The binder covers a largely helical surface of the target, where acidic side chains lie beside exposed leucines. The target is a protein-tyrosine-phosphatase-like N-terminal domain-containing protein from Raineyella, possibly just one domain of it, and the binder is a nanobody. All structures and binding outcomes here are predictions, with no measurements behind them.

Target: MDAERDRLISQIVRELTPGYRGVFDPDQIATVVNDAWDLLEHHSTINSYLPNLVTRRAREQLAALTAV

Starting nanobody: EVQLVESGGGLVQPGGSLRLSCAASGVTSDYTTMGWFRQAPGKGREFVATHSLIGGKSRTNYADSVKGRFTISRDNAGNSVYLQMNSLRAEDTAVYYCLFLKIILDPSLEPKAYWGQGTQVTVSS

A model of the two together, with the target as the first chain:
């Protein structure tokens, strides 16, 4: 169901974007969120609430990209 | 441990082209993002382009400032990433850093980013 995924991903991107103004644009955040979704959906048999898990993983990936 | 070797920087005139290369060693993950960030004098590190590989899917993304001019690609083995930079402008002048983001499947382990030492790109007439 690509439409439901697209809607939820858009919500997650909107939630994350203010914290990365000037560092990542929304398209870059969307890429990280979609990557996190693909990762977790690939192994999602253990979890029933995917959007919250995707949001947490995307935050971790974005944090790793800003660490020095 | 992951090690990154960058090459391809240099001095070019506006409108010119360069191709950056980055080879990763010590890579053992099927879930990786490679790419490029850059840092101009007096500015913070800026996203340029990424290529992610997650479970056989690939995804690219570009900063708005480079879309249509830069192209990121990755070799078949996935250990090297390239940035073809065309129509270069003075504002592209920066040190370009190779990124390798190791994505750990285990959700209790955090992803880890590795950075190259940087290669200088200077666009000047």
């Amino acid at each position: 169901m690509d439409a439901e995924r697209d809607r939820l991903i858009s919500q997650i991107v909107r939630e994350l974007t203010p914290g990365y103004r000037g560092v990542f644009d929304p398209d870059q955040i969307a890429t990280v969120v979609n990557d996190a979704w693909d990762l977790l959906e690939h192994h999602s048999t253990i979890n029933s609430y995917l959007p919250n898990l995707v949001t947490r993983r995307a935050r971790e990936q974005l944090a790793a990209l800003t660490a020095v | 441990e992951v090690q990154l070797v960058e090459s391809g920087g240099g001095l070019v005139q506006p409108g010119g082209s360069l191709r950056l290369s980055c080879a990763a060693s010590g890579v053992t993950s099927d879930y990786t993002t490679m790419g490029w960030f850059r840092q101009a004098p007096g500015k913070g590190r800026e996203f340029v382009a990424t290529h992610s590989l997650i479970g056989g899917k690939s995804r690219t993304n570009y900063a708005d400032s480079v879309k249509g001019r830069f192209t990121i690609s990755r070799d078949n083995a996935g250990n090297s990433v390239y940035l073809q930079m065309n129509s270069l402008r003075a504002e592209d002048t920066a040190v370009y850093y190779c990124l390798f983001l190791k994505i750990i499947l285990d959700p209790s382990l955090e992803p880890k980013a590795y950075w190259g030492q940087g290669t200088q790109v200077t666009v000047s007439s």

Numbering is sequential along each chain, not by an antibody scheme. Replaced positions always belong to the binder, and the residues they touch to the target. Each trial modifies the current lead, initially the starting nanobody, and is judged against it.

Problem 1. This trial changes R to Y at position 59 in CDR2, P to L at 107 and L to D at 109, both in CDR3. R59 forms salt bridges with D35 and D38; the others graze target R57. Does predicted binding improve?

Solution. No, it regresses sharply, and no reliable pose emerges. Neutral tyrosine cannot form those salt bridges, a likely cost.

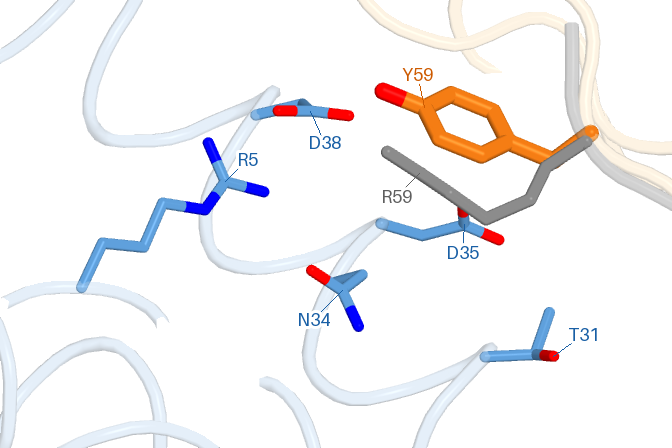
R to Y at 59, overlaid on the earlier pose near target D35 and D38, with the old side chain gray, the new orange and target residues blue. The close-ups each come from a single predicted structure, whose polar contacts are dashed; the text goes by what most predictions agree on, which may be fewer bonds.

Problem 2. Change T to S at position 32, T to A at 33, I to L at 103 and P to L at 107. T32 lacks steady contacts, T33 grazes D35, I103 rests against L39 and Q61, and P107 brushes target R57. Does modelled binding drop?

Solution. Yes, it drops. The binder shifts: A33 meets F24, L103 meets Y20, F24 and V32, and L107 meets L40. These contacts apparently fail to compensate for those lost by binder R59 and N61.

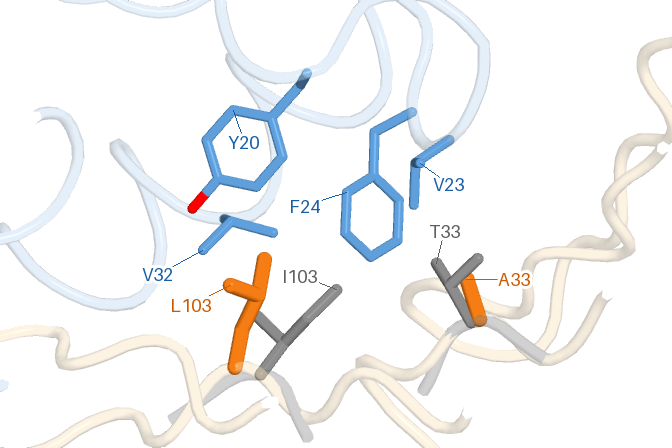
I to L at 103 and T to A at 33 near target Y20, F24 and V32, with the old binder overlaid on the new pose.

Problem 3. Change Y to W at position 31 in CDR1 and L to K at 105. Both old residues touch L39 and H43, Y31 hydrogen-bonding to the histidine. What does this do to predicted affinity?

Solution. It reduces it, leaving the pose uncertain. A bulkier ring or a charge may fit poorly beside L39.

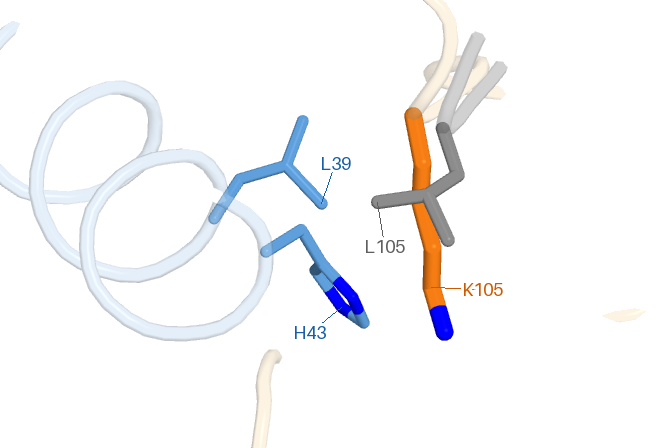
L to K at 105, with target L39 and H43.

Problem 4. Change L to R at position 101, which lies against Q61 and L65, and I to K at 104, whose backbone hydrogen-bonds to target R57. What is the expected binding consequence?

Solution. Decline, and a large one, without a dependable pose. Arginine probably suits hydrophobic L65 poorly, and target R57 may repel lysine.

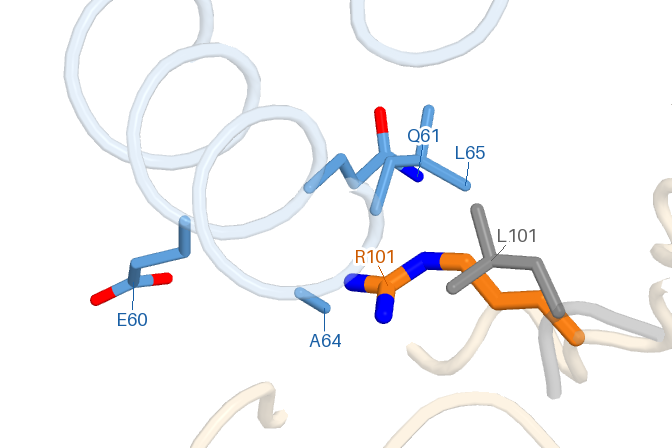
L to R at 101, with target Q61 and L65.

Problem 5. Change R to E at position 59, P to Y at 111 and A to G at 113. R59 pairs with D35 and D38, P111 touches E60 and Q61, and A113 touches A64. What happens to modelled binding?

Solution. It probably deteriorates greatly; no placement is convincing. Glutamate would face two aspartates, suggesting repulsion.

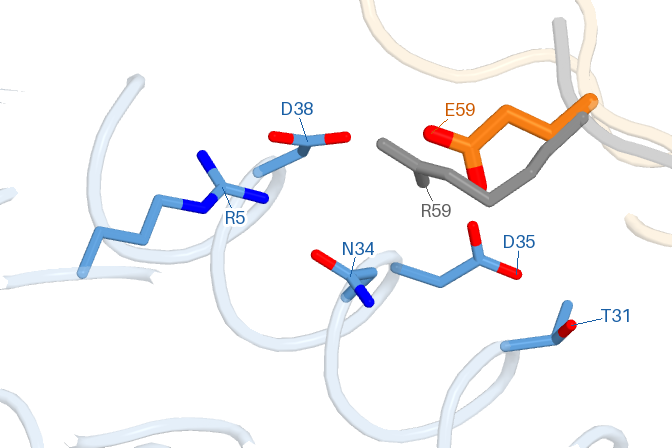
R to E at 59, overlaid on the earlier pose near target D35 and D38.

Problem 6. Change R to I at position 59, L to I at 101 and P to F at 111. The originals contact the aspartate pair, Q61 and L65, and E60 and Q61, respectively. Is this a predicted improvement?

Solution. No, a major regression, with no trustworthy pose. Lost salt bridges could explain it, as could altered CDR3 shape.

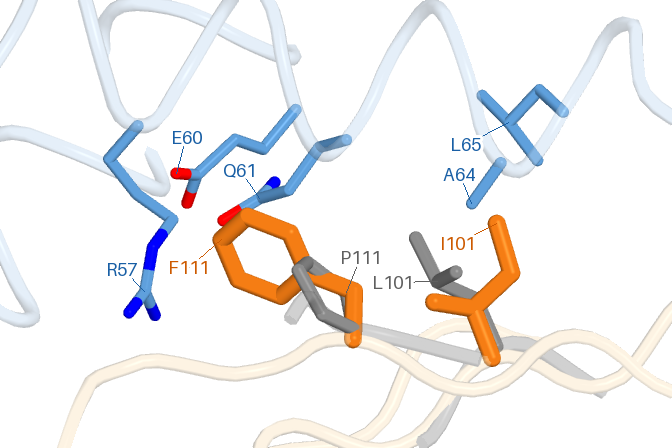
P to F at 111 and L to I at 101, overlaid on the earlier pose near target E60, Q61 and L65.

Problem 7. Change S to G at position 52, I to R at 54 and L to S at 99. S52 hydrogen-bonds to D35, I54 covers D35, D38 and L39, and L99 touches L65. Does computed binding drop?

Solution. Yes, steeply, and the pose is unresolved. Losing a hydroxyl and two hydrophobic side chains may outweigh any attraction between arginine and the aspartates.

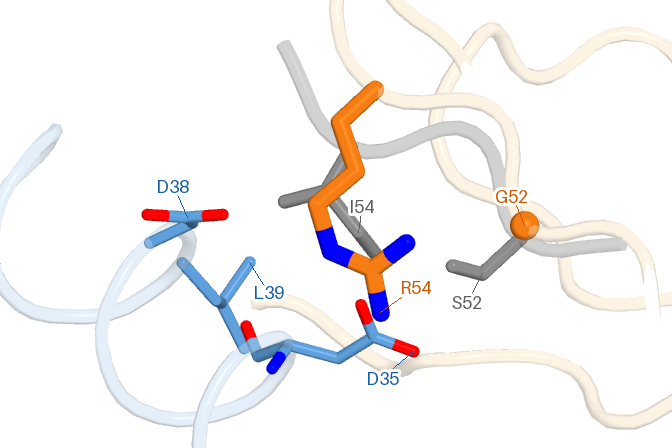
I to R at 54 and S to G at 52, overlaid on the earlier pose near target D35, D38 and L39.

Problem 8. Change S to M at position 52, the partner of D35, and I to G at 103, which contacts L39 and Q61. What does this do to expected affinity?

Solution. It reduces it greatly, with no clear pose. Methionine lacks serine's hydroxyl, and glycine probably leaves a gap over L39.

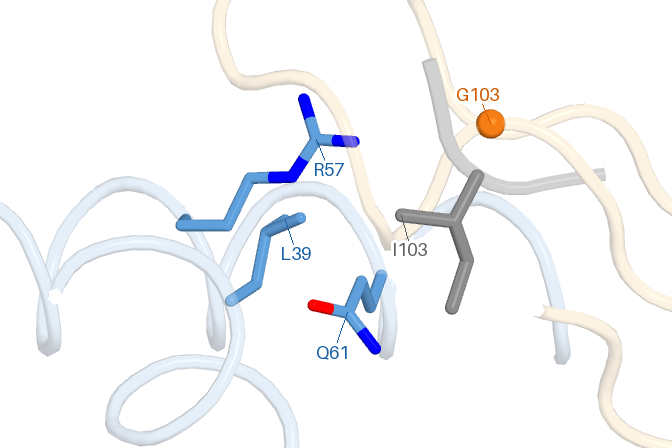
I to G at 103, with target L39 and Q61.

Problem 9. Change T to K at position 33, I to R at 54, R to L at 59 and L to N at 105. T33 grazes D35, I54 and R59 contact both aspartates, and I54 and L105 touch L39. What verdict describes the predicted effect?

Solution. Decline, a severe one, with placement uncertain. New positive charges nearby apparently cannot substitute for R59, though any of the replacements could contribute.

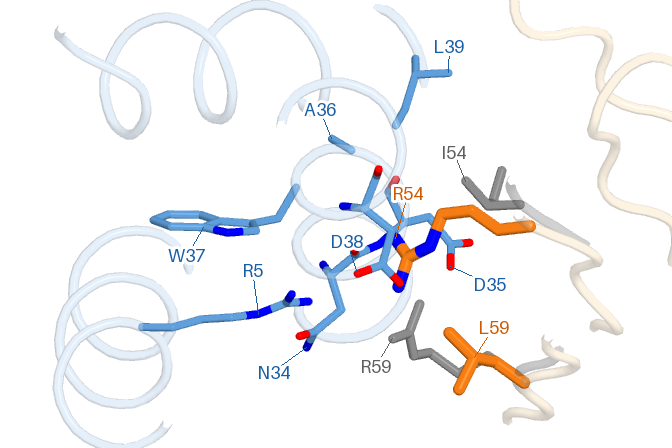
I to R at 54 and R to L at 59, overlaid on the earlier pose near target D35, D38 and L39.

Problem 10. Change I to P at position 54, L to E at 101, L to M at 109 and P to Y at 111. The old partners include L39, L65, target R57 and E60, respectively. How does modelled binding respond?

Solution. It probably deteriorates badly, and no pose is credible. Proline may distort CDR2, while glutamate brings charge beside L65.

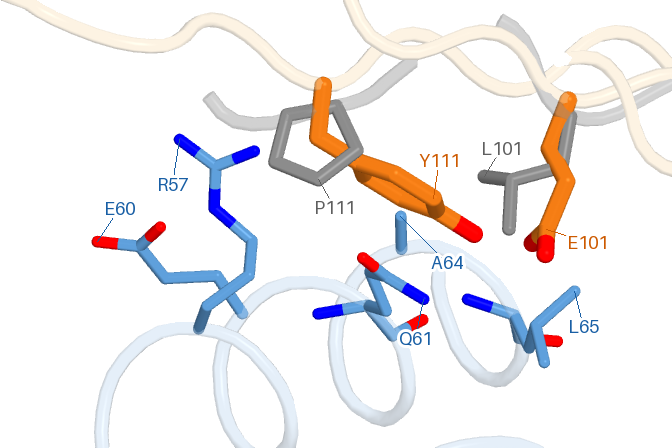
P to Y at 111 and L to E at 101, overlaid on the earlier pose near target E60, Q61 and L65.

Problem 11. Change Y to S at position 31, R to L at 59 and P to G at 107. Y31 contacts L39 and H43, R59 bridges the aspartates, and P107 skims target R57. Does predicted binding improve?

Solution. No, it regresses heavily, without a settled pose. Losing R59 is again a plausible cause, though never an isolated one.

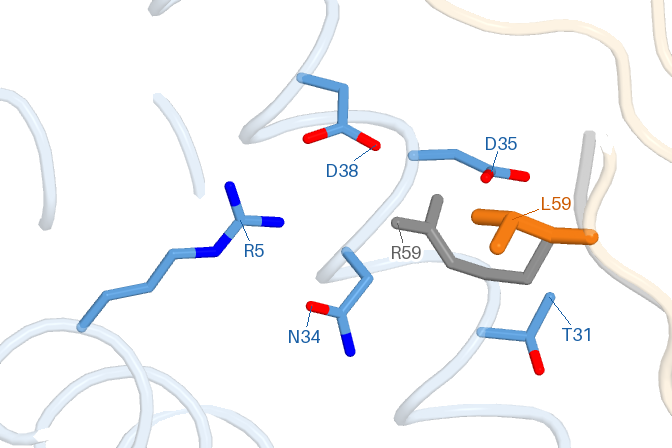
R to L at 59, overlaid on the earlier pose near target D35 and D38.

Problem 12. Change Y to N at position 31, which contacts L39 and H43, and G to R at 55, which has no steady partner. Does computed binding drop?

Solution. No, it climbs, and this variant becomes the current lead. N31 keeps L39 but gives up H43, while R55 touches and hydrogen-bonds to H42. Arginine's reach may extend the interface, although the replacements share the credit.

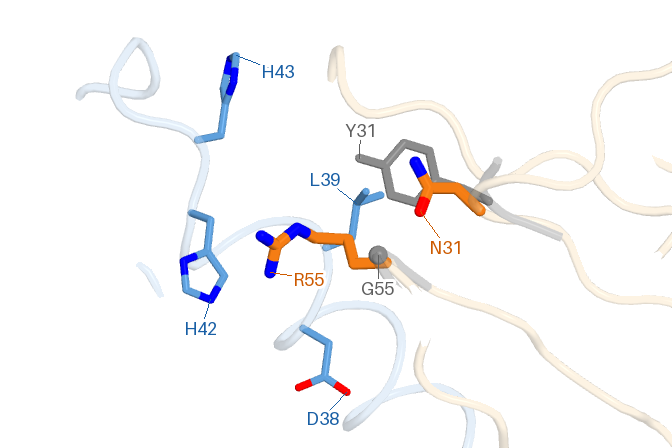
G to R at 55 and Y to N at 31, with target L39, H42 and H43.

Problem 13. Change I to V at position 54, P to L at 107 and E to L at 110. I54 covers D35, D38 and L39, P107 grazes target R56, R57 and E60, and E110 lacks steady contacts. What does this do to predicted affinity?

Solution. It raises it, so all three replacements carry forward. V54 retains D35 and L39, L107 touches target L53 and R57 and hydrogen-bonds through its backbone to R56, and L110 meets E60. Added packing and one less negative charge near E60 may help. L107 also appeared in trials 1 and 2, so context seems to matter.

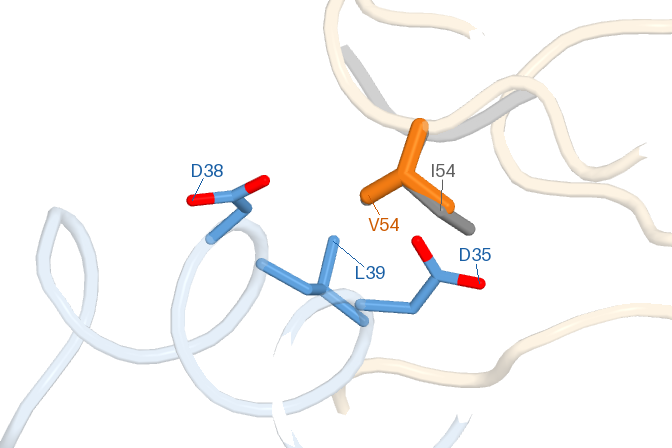
I to V at 54, with target D35, D38 and L39.

Problem 14. Change L to W at position 101, against Q61 and L65, and P to V at 111, now against target R57, E60 and Q61. What is the expected binding consequence?

Solution. Decline, by a wide margin. W101 keeps only Q61, V111 touches target R57 and A64, and binder L109 and L110 lose contacts. CDR3 probably fits its helix less well.

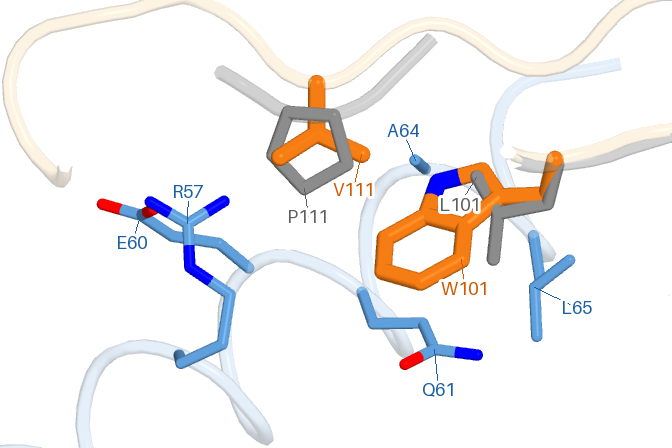
P to V at 111 and L to W at 101, with target R57, Q61, A64 and L65.

Problem 15. Change N to D at position 31, beside L39, and S to D at 52, which hydrogen-bonds to D35. What happens to modelled binding?

Solution. It probably deteriorates sharply, leaving no reliable pose. Both replacements bring negative charge toward an acidic surface, likely causing repulsion.

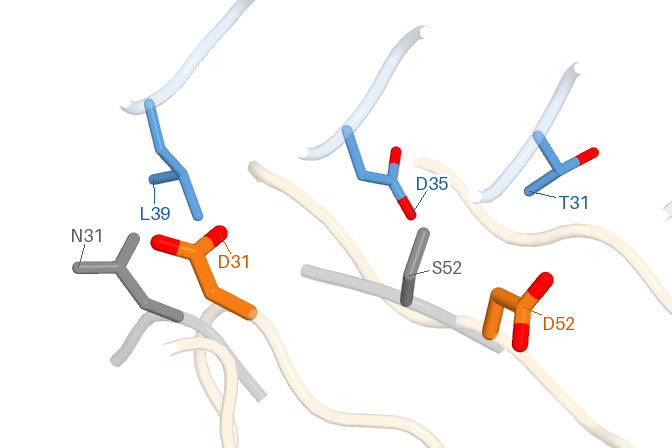
S to D at 52 and N to D at 31, with target D35 and L39.

Problem 16. Change S to Y at position 52, bonded to D35, and I to Y at 104, whose backbone bonds to target R57. Is this a predicted improvement?

Solution. No, a large regression. Y52 touches both aspartates and bonds to the D35 backbone, but Y104 only brushes target R57, and binder N31 and V54 lose L39. The rings may crowd out their neighbours.

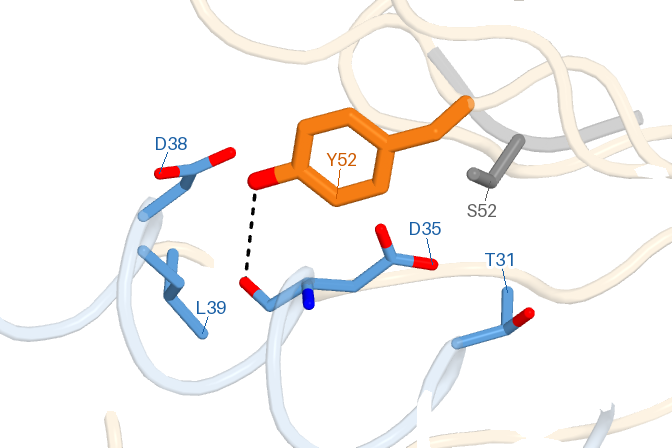
S to Y at 52, with target D35, D38 and L39.

Problem 17. Change S to D at position 29, K to R at 57 and I to P at 104. S29 has no steady partner, K57 pairs with D38 near R5, and I104 makes its backbone bond to target R57. Does computed binding drop?

Solution. No, it climbs, giving a new lead. D29 remains free, and the other two preserve their interactions. Binder L107 trades packing on target L53 and R57 for L40, and binder D106 loses a backbone bond. These contacts do not clearly explain the gain; proline may stiffen CDR3 usefully.

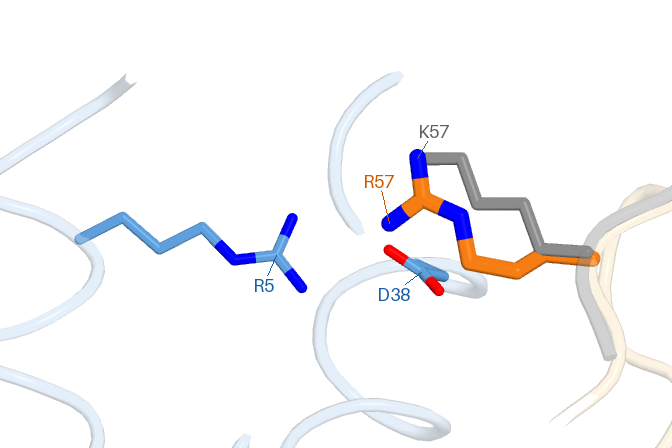
K to R at 57, with target R5 and D38.

Problem 18. Change T to N at position 32, L to R at 53, I to L at 103 and L to T at 105. The first two lack steady contacts, I103 touches L39 and Q61, and L105 touches L39 and H43. What does this do to expected affinity?

Solution. It raises it, and this becomes the current lead. N32 and R53 make no steady contact, and L103 keeps both partners. T105 gives up packing for a backbone hydrogen bond to H43, and binder L107 gains one to target R57. These bonds may anchor CDR3 better.

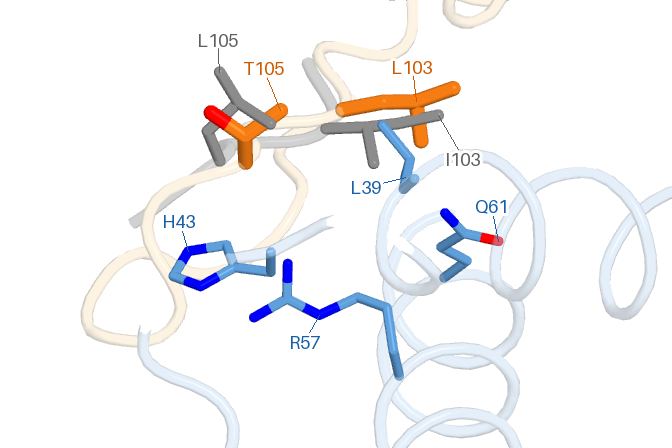
I to L at 103 and L to T at 105, with target L39, H43, R57 and Q61.

Problem 19. Change S to R at position 52, R to Y at 55, L to I at 101 and P to A at 111. S52 bonds to D35, R55 now bonds to the backbone of D38 and L39, L101 touches L65, and P111 touches target R57, E60 and Q61. What verdict describes the predicted effect?

Solution. Decline, a steep one. R52 forms salt bridges with both aspartates, Y55 bonds to H43 and A111 to Q61, but the binder shifts. I101 leaves L65, and binder N31 and F37 lose L39 and F24. The new polar contacts apparently cannot repay that lost packing.

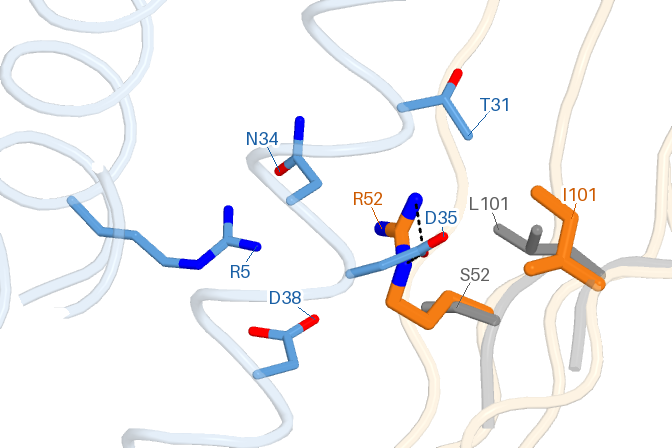
S to R at 52 and L to I at 101 near target D35 and D38, with the old binder overlaid on the new pose.

The best design combines trials 12, 13, 17 and 18. It has a confidently modelled interface and is predicted to bind far better than the start.

Final nanobody: EVQLVESGGGLVQPGGSLRLSCAASGVTDDNNTMGWFRQAPGKGREFVATHSRVRGRSRTNYADSVKGRFTISRDNAGNSVYLQMNSLRAEDTAVYYCLFLKLPTDLSLLPKAYWGQGTQVTVSS

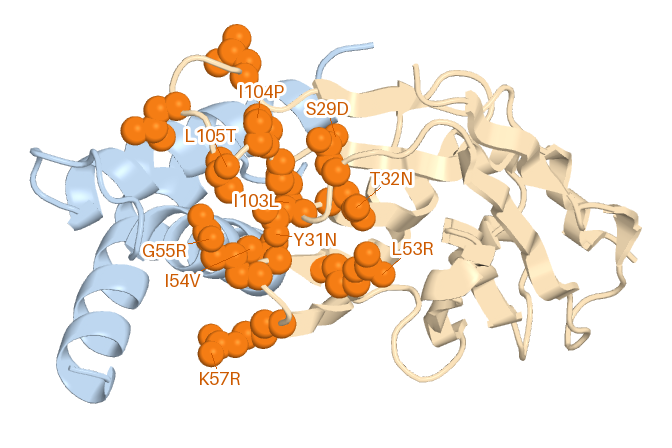
The final complex, with the target pale blue, the binder pale orange and side chains that differ from the start as orange spheres.

Because replacements came in groups, preferences at single positions are inferences. At target D35 and D38, the predictions favor arginines at binder positions 57 and 59, a small hydrogen-bonding serine at 52, and an arginine at 55 reaching the nearby backbone. Around target L39, they favor N31 and aliphatic residues at 54 and 103, with T105 beside H43.

Along the target helix from R57 to L65, they favor leucines at binder positions 99, 101 and 110, prolines at 104 and 111, and backbone hydrogen bonds to target R57. Framework residues F37, F47, N61 and K67, never varied, hold target F24, Q28, T31 and D27, respectively.

The predictions argue against replacing binder R59, S52, L101 or P111, placing acids against the aspartates, and adding bulk that costs packing on target L39 or L65.